Scientist: The target is Peptidase inhibitor family I36: MFIPRTKIRGAATAAAMAATLIGLGAGTAGAADWPPLQEGGYLYAGSNGSGTVTAVDLDDLGTCHTPSRASLSIQIVSGSRSVVVYSGAGCTGASWASGSLAQSNLPWAALSYRVVPA

The starting nanobody, numbered sequentially along its chain, is: QVQLVETGGGLVQAGGSLRLSCVASGGTSSINSVGWFRQAPGKERDFVAGIIFSNGSIYYQDSVKGRFTISRDNAKNTVYLQMNSLKPEDTAVYYCKADLDWSPSYPRGGFVWGRGTLVTVSS

The two are predicted to dock like this:
């Protein structure tokens, strides 16, 4: 009585690798959904680019702005500008500079900001 | 201290291709993004393309979309700019820039520029 032994083919391995690649992409894409990057500076009231947006005037160098809402995250795409955020109103307290290309949750709630050259 | 070194610039004929490399060293876990910028003689420095390290998001300036491709090799701490279909107006010094996340080493954030690499596209 002969039962043929079926050799395991690379097709099953290839399918597993394809499923793994899809899972990696899906996991990465599903972890945090920021708004698409666009030119300009944008401060968000929530984490991961969520909530009310403050559009930053990147041409207004040095002026301190204290928006009515704190910001928890930032996106910036700029050629020559950086946003400096501050933990206190009126550009007081701790500060953090974004640079000209950033997508980040802020280290603390930012109450104020200004634009500087980058 | 994060440091960046650009390589791969040179002289190329219009329609040709070059690949630029930006090698990062020193505290690279603090990097939020790497961007490529260029400065032609007498012009301001312009953004070209950038990549966000946390999720791989990419942005291209409109003038380079479809011709330039940014990519990252995390194992080599290197970001590439593949430049195809080069035109004389692409002639510039190309810089890479790292923008930094908050960290104990960079509590105020910040950024670091590379020294630049010259690309000359002859007609």
């Amino acid at each position: 009585m002969f039962i043929p032994r079926t050799k395991i083919r690379g097709a099953a391995t290839a399918a597993a690798m394809a499923a793994t690649l899809i899972g990696l992409g899906a996991g990465t894409a599903g972890a945090a959904d920021w708004p698409p990057l666009q030119e300009g500076g944008y401060l968000y009231a929530g984490s991961n680019g969520s909530g009310t947006v403050t559009a930053v005037d990147l041409d207004d160098l040095g002026t301190c702005h204290t928006p009515s809402r704190a910001s928890l995250s930032i996106q910036i795409v700029s050629g020559s500008r950086s946003v400096v955020v501050y933990s206190g109103a009126g550009c007081t307290g701790a500060s953090w500079a974004s640079g000209s290309l950033a997508q980040s949750n802020l280290p603390w709630a930012a109450l104020s900001y200004r634009v500087v050259p980058a | 201290q994060v440091q960046l070194v650009e390589t791969g610039g040179g002289l190329v004929q219009a329609g040709g291709s070059l690949r630029l490399s930006c090698v990062a060293s020193g505290g690279t876990s603090s990097i939020n993004s790497v961007g490529w910028f260029r400065q032609a003689p007498g012009k301001e420095r312009d953004f070209v393309a950038g990549i966000i390290f946390s999720n791989g998001s990419i942005y291209y300036q409109d003038s380079v979309k479809g011709r330039f491709t940014i990519s990252r090799d995390n194992a080599k701490n290197t970001v590439y700019l593949q430049m195809n279909s080069l035109k004389p107006e692409d002639t510039a010094v190309y810089y890479c820039k790292a923008d930094l996340d908050w960290s104990p080493s960079y509590p105020r954030g910040g950024f670091v520029w590379g020294r630049g690499t010259l690309v000359t596209v002859s007609s």

Colleague: However plausible they look, all the structures and binding effects here are computed, not measured.

Scientist: Should I expect W102Y, in the binder's CDR3, to leave binding intact or change it?

Colleague: Change it for the better, by prediction. Tyrosine lies against the target's W96 and P107 as tryptophan did, with the binder slightly differently placed or further resettled. A smaller aromatic ring may fit those rings better. This variant becomes the parent.

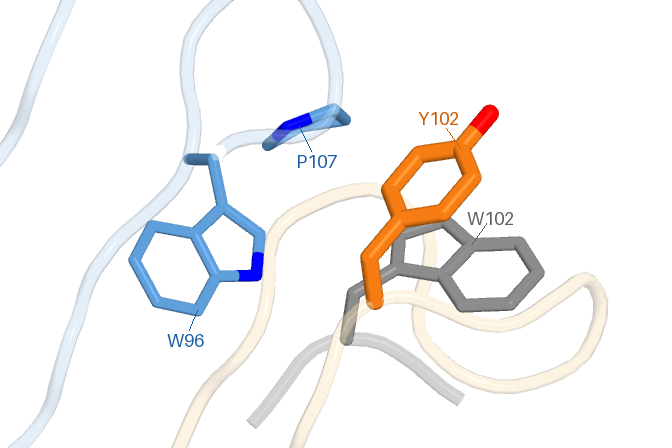
W102Y beside target W96 and P107, with the old side chain gray, the new one orange and target residues blue, as in all close-ups. Here and below, any dashes link polar atoms that lie close in one sampled model; the description keeps to bonds found in a majority of the models.

Scientist: What is the expected affinity change for D99H, also in CDR3?

Colleague: A large decrease. Aspartate hydrogen-bonds to the target's S100 and to the backbone of S100 and L101. Histidine instead meets W96, S98 and A102, and the binder moves. The bulkier ring probably cannot replace a compact acceptor at this loop.

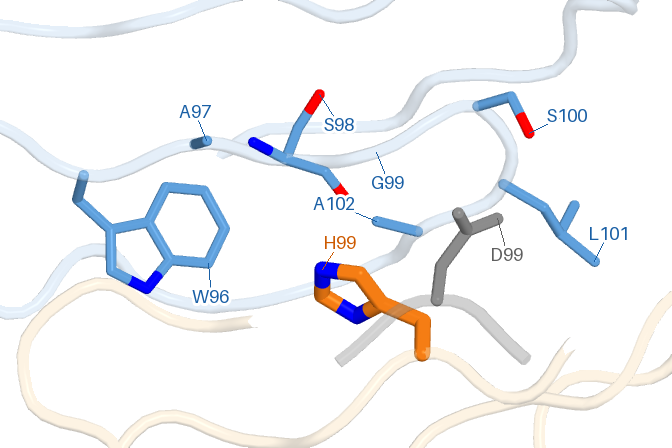
D99H with target W96 and S98 through A102.

Scientist: Is the CDR2 variant with G50Y, I52F and I58V a poorer binder than the parent?

Colleague: Yes, predicted to be far poorer, with no reliable placement on the target. The parent's I52 nestles against target L101, A102 and Q103, while its G50 and I58 only graze the surface. Two added rings may crowd the site, but the substitutions can't be separated.

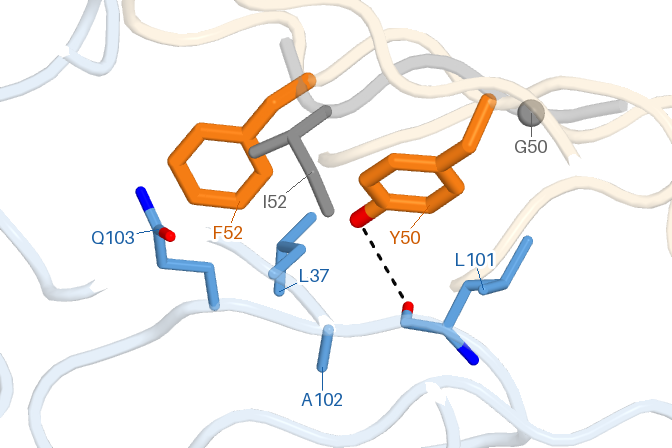
I52F and G50Y with target L37, L101, A102 and Q103.

Scientist: Can the S57V variant, in CDR2, out-bind the parent?

Colleague: No, it is predicted to fall far short. Valine touches target L37 as serine did, but the binder shifts, separating its N32 from target A102 and its D101 from target S104. A branched side chain may be too wide here.

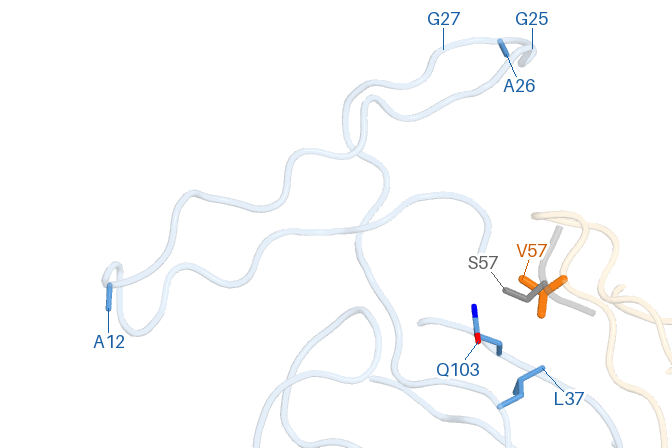
S57V with target residues including L37 and Q103.

Scientist: Should I expect R108Y, in CDR3, to alter binding?

Colleague: It should leave it about intact, so the parent stays. Either residue bonds backbone to backbone with target A97, which plausibly explains the tolerance. The binder moves and its D99 loses a bond to target S100, at no evident cost.

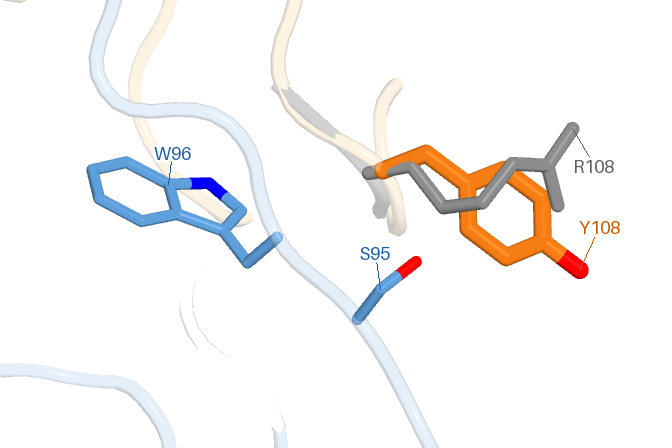
R108Y with target S95 and W96.

Scientist: What affinity change is expected from N32L, I51L and D99S, one in each CDR?

Colleague: A decrease. Binder position 32 trades target A102 for W96 and S104, and position 51 still only brushes L101. Serine at 99 bonds to the S98 and L101 backbone but gives up S100. The binder reseats, and no single substitution can be blamed.

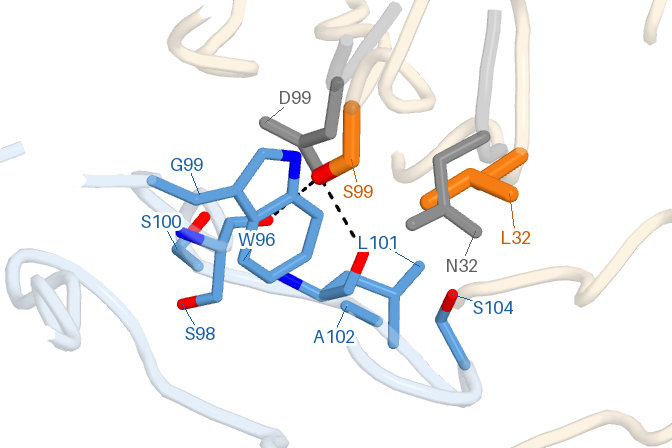
D99S and N32L with target residues including W96, S98, S100, L101, A102 and S104.

Scientist: Is the D101N variant, in CDR3, a poorer binder than the parent?

Colleague: No, it is predicted to be better, and becomes the parent. Aspartate's hydrogen bond to target S104 disappears, asparagine only skims W96, and binder D99 loses a bond to target S100. The contacts don't explain the gain, though a neutral amide may be cheaper to bury than a charge.

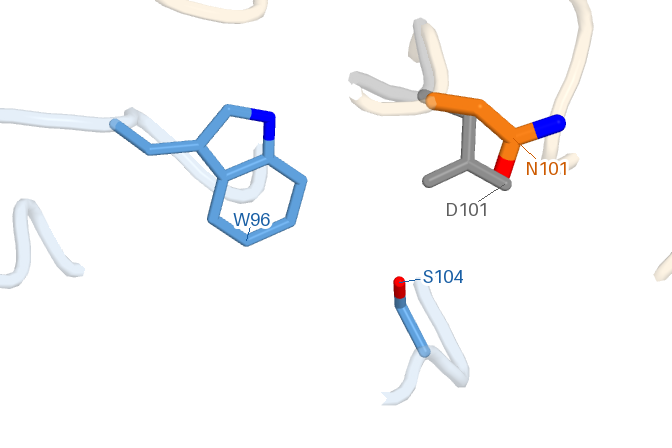
D101N with target W96 and S104.

Scientist: Can a variant with V34I in CDR1, plus S57A and I58K in CDR2, out-bind the parent?

Colleague: Yes, the prediction is that it can, and all three carry forward. Contacts hardly change: position 57 rests on target L37, 58 grazes it, and 34 grazes L101. Alanine may suit that leucine by being nonpolar without valine's width, but the credit can't be assigned.

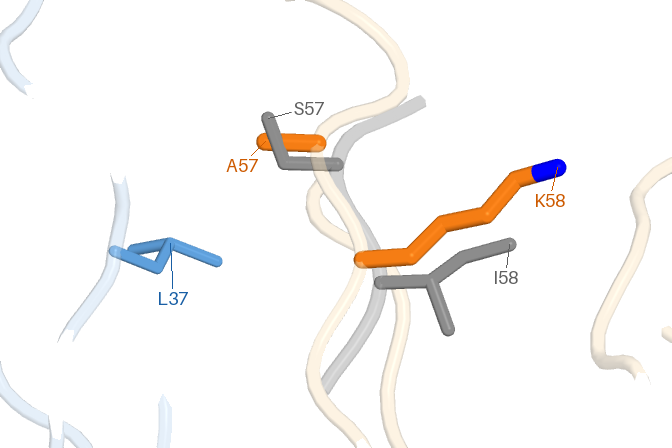
S57A and I58K with target L37.

Scientist: Should I expect Y102L to leave binding intact?

Colleague: No, it should change it much for the worse. Leucine leaves the target's W96 and P107 for A97 and S98, and the displaced binder loses the hydrogen bonds from its N32 and N55 to target Q103. A flat ring may be what anchors this end of CDR3.

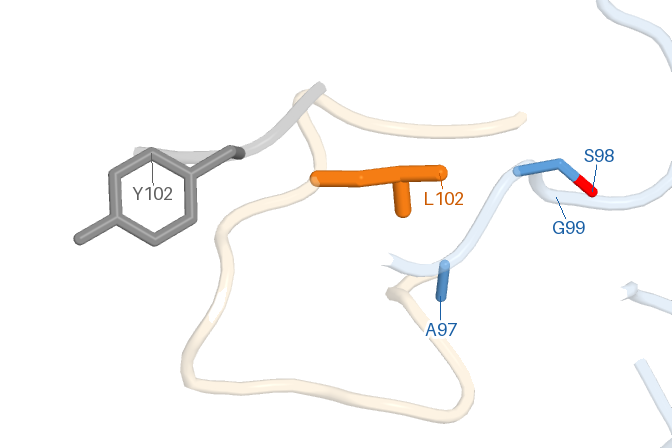
Y102L with target A97, S98 and G99, the old binder laid onto the new pose.

Scientist: What is the expected affinity change for G35L, in CDR1?

Colleague: A large decrease. Glycine scarcely reaches target L101, whereas leucine presses on it. The binder moves, pulling its N32 off target A102 and Q103 and its I52 off L37. Glycine probably leaves room that L101 needs.

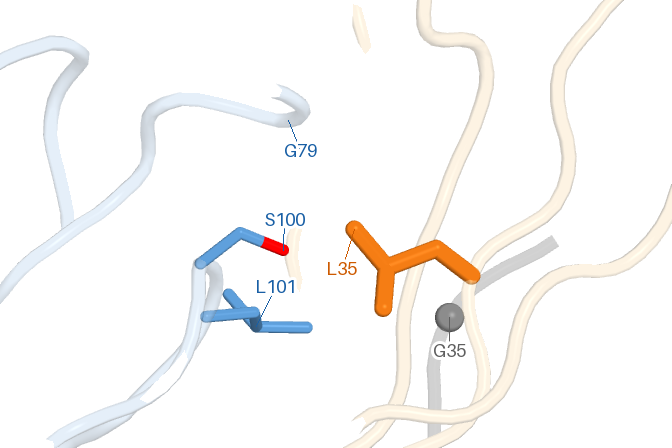
G35L with target G79, S100 and L101.

Scientist: Is the Y59I variant, in CDR2, a poorer binder?

Colleague: Yes, poorer by prediction. Tyrosine spans the target's L37, Q38 and V77, while isoleucine keeps only V77, and the shifted binder's N55 lets go of target Q103. The ring's reach seems to matter more than hydrophobicity alone.

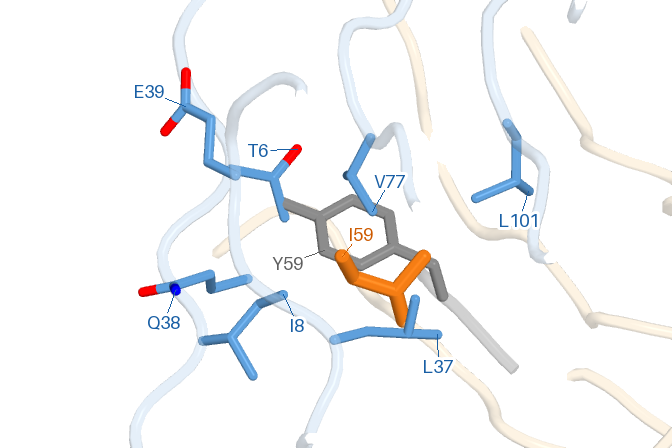
Y59I with target residues including L37, Q38 and V77.

Scientist: Can I52R and N55D in CDR2, together with R108F, out-bind the parent?

Colleague: No, that variant is predicted to fall far short, and no trustworthy complex emerges. In the parent, I52 fits among target L37, L101, A102 and Q103, N55 bonds to Q103, and R108 to the A97 backbone. Charge in isoleucine's largely nonpolar niche is a plausible culprit, but it isn't isolated.

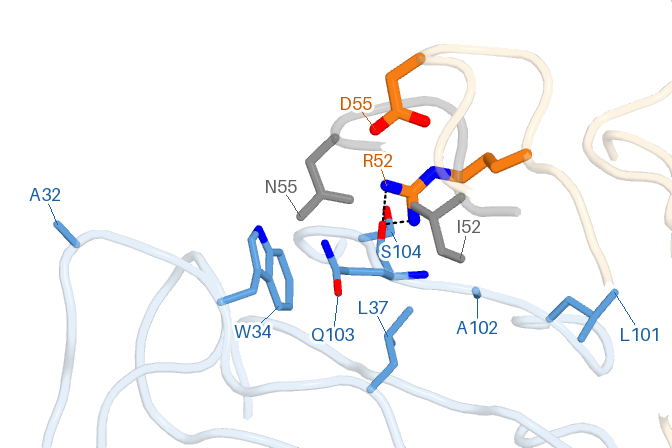
I52R and N55D with target residues including L37, L101, A102 and Q103.

Scientist: Should I expect I34N to change binding?

Colleague: Yes, much for the worse in the prediction. Both residues make only glancing contact with target L101, so the interface offers no explanation. This position usually faces a nanobody's core, where a polar amide could unsettle CDR1.

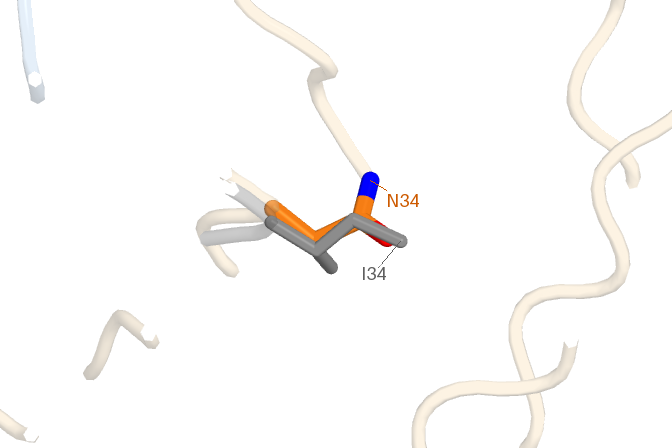
I34N, with no target residue close enough to be drawn.

Scientist: What affinity change is expected for S33N, next door in CDR1?

Colleague: A large decrease. Asparagine keeps serine's contact with target L101 and the hydrogen bond to its backbone, but binder N32 loses target A102. That seems little for such a drop; perhaps the larger side chain strains a close fit.

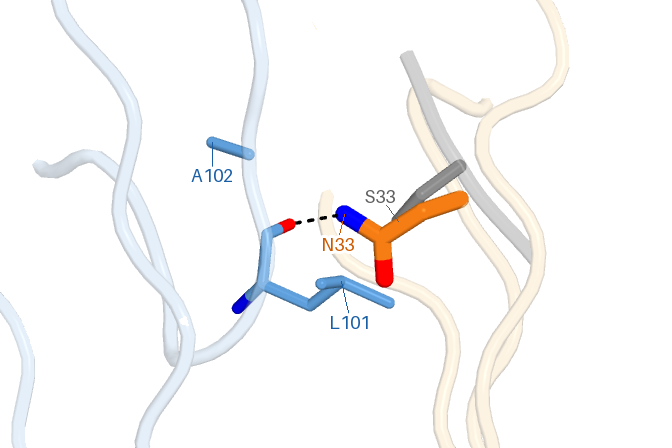
S33N with target L101 and A102.

Scientist: Is the Y102M variant a poorer binder than the parent?

Colleague: Yes, it is predicted to be poorer, though less so than with leucine. Methionine retains tyrosine's partners, target W96 and P107. Its flexible chain probably matches their flat faces less well than a ring does.

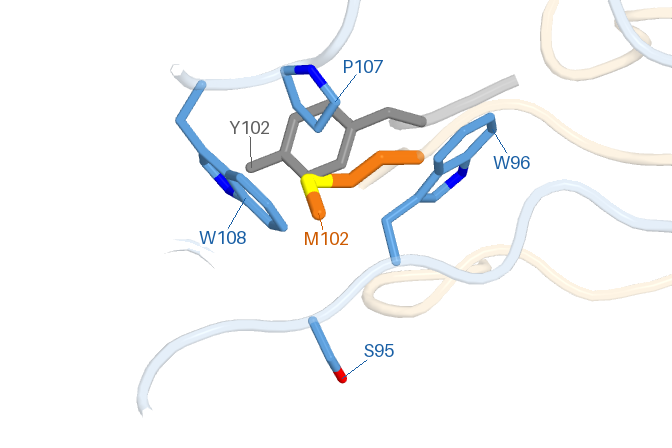
Y102M with target S95, W96, P107 and W108.

Scientist: Can the L100W variant, in CDR3, out-bind the parent?

Colleague: No, it falls far short in the prediction. Leucine brushes target W96, while tryptophan finds no lasting partner, and the binder's N32 and N55 lose their bonds to target Q103. The bulk may distort CDR3.

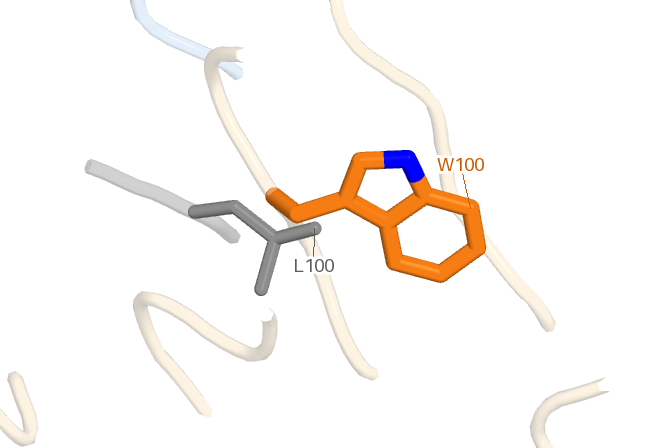
L100W, with no target residue close enough to be drawn.

Scientist: Should I expect I34F, with P107V and G109Y in CDR3, to leave binding intact?

Colleague: No, expect a change much for the worse. Position 34 still grazes target L101, valine loses proline's light touch on target S95 and W96, and tyrosine lies along A97, S98 and G99. The binder shifts, losing hydrogen bonds to target Q103. Replacing proline and glycine could reshape the loop, though any of the three may contribute.

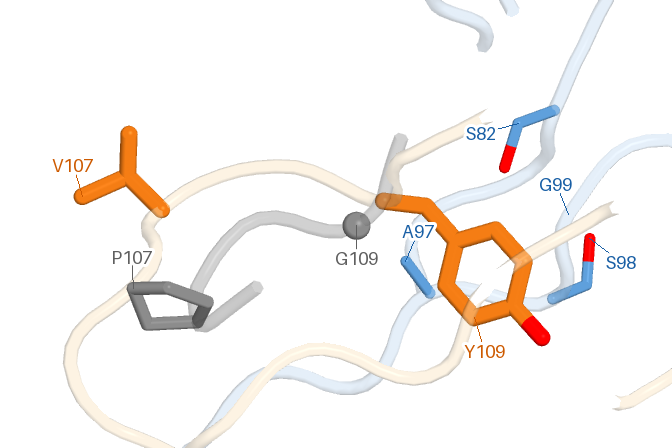
G109Y and P107V with target S82, A97, S98 and G99, the old binder laid onto the new pose.

Scientist: What is the expected affinity change for I52V?

Colleague: None to speak of, so the parent stays. Valine keeps target L37, L101 and Q103 but misses A102, while binder S54 gains a hydrogen bond to Q103. Either branched aliphatic residue appears to serve.

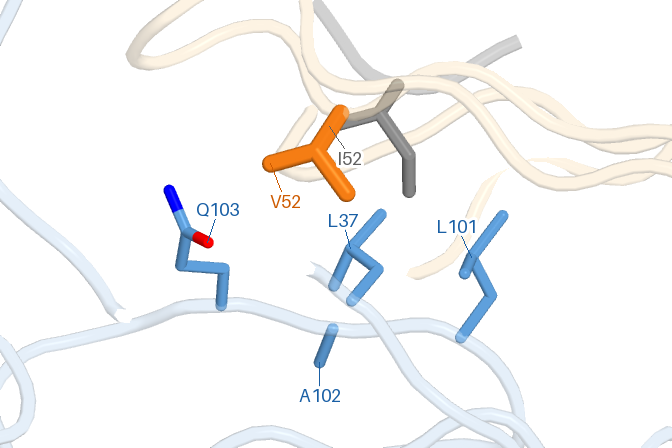
I52V with target L37, L101, A102 and Q103.

Scientist: Which design comes out best overall?

Colleague: The one carrying V34I, S57A, I58K, D101N and W102Y, predicted to bind far better than the start, with a confidently modelled interface: QVQLVETGGGLVQAGGSLRLSCVASGGTSSINSIGWFRQAPGKERDFVAGIIFSNGAKYYQDSVKGRFTISRDNAKNTVYLQMNSLKPEDTAVYYCKADLNYSPSYPRGGFVWGRGTLVTVSS

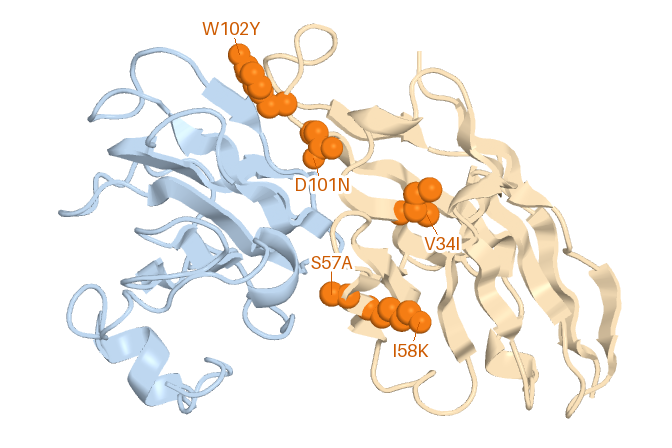
The whole final complex, target pale blue and binder pale orange, with side chains that differ from the start as orange spheres.

Scientist: So what does this target want from a binder?

Colleague: The predictions favor a close fit around the target's L101 to Q103 strand: serine at binder position 33, glycine at 35, and isoleucine or valine at 52, with N32 and N55 hydrogen-bonding to Q103. They favor aspartate at 99 against the target's S100 and L101 backbone, tyrosine at 102 on W96 and P107, and tyrosine at 59 across L37, Q38 and V77. Binder position 57 does best small, 34 aliphatic and 101 as a neutral amide, while 108, which bonds through its backbone, accepts arginine or tyrosine.

They disfavor added bulk at binder positions 33, 35, 57, 99 and 100, a polar residue at 34, and loss of the ring at 59 or 102.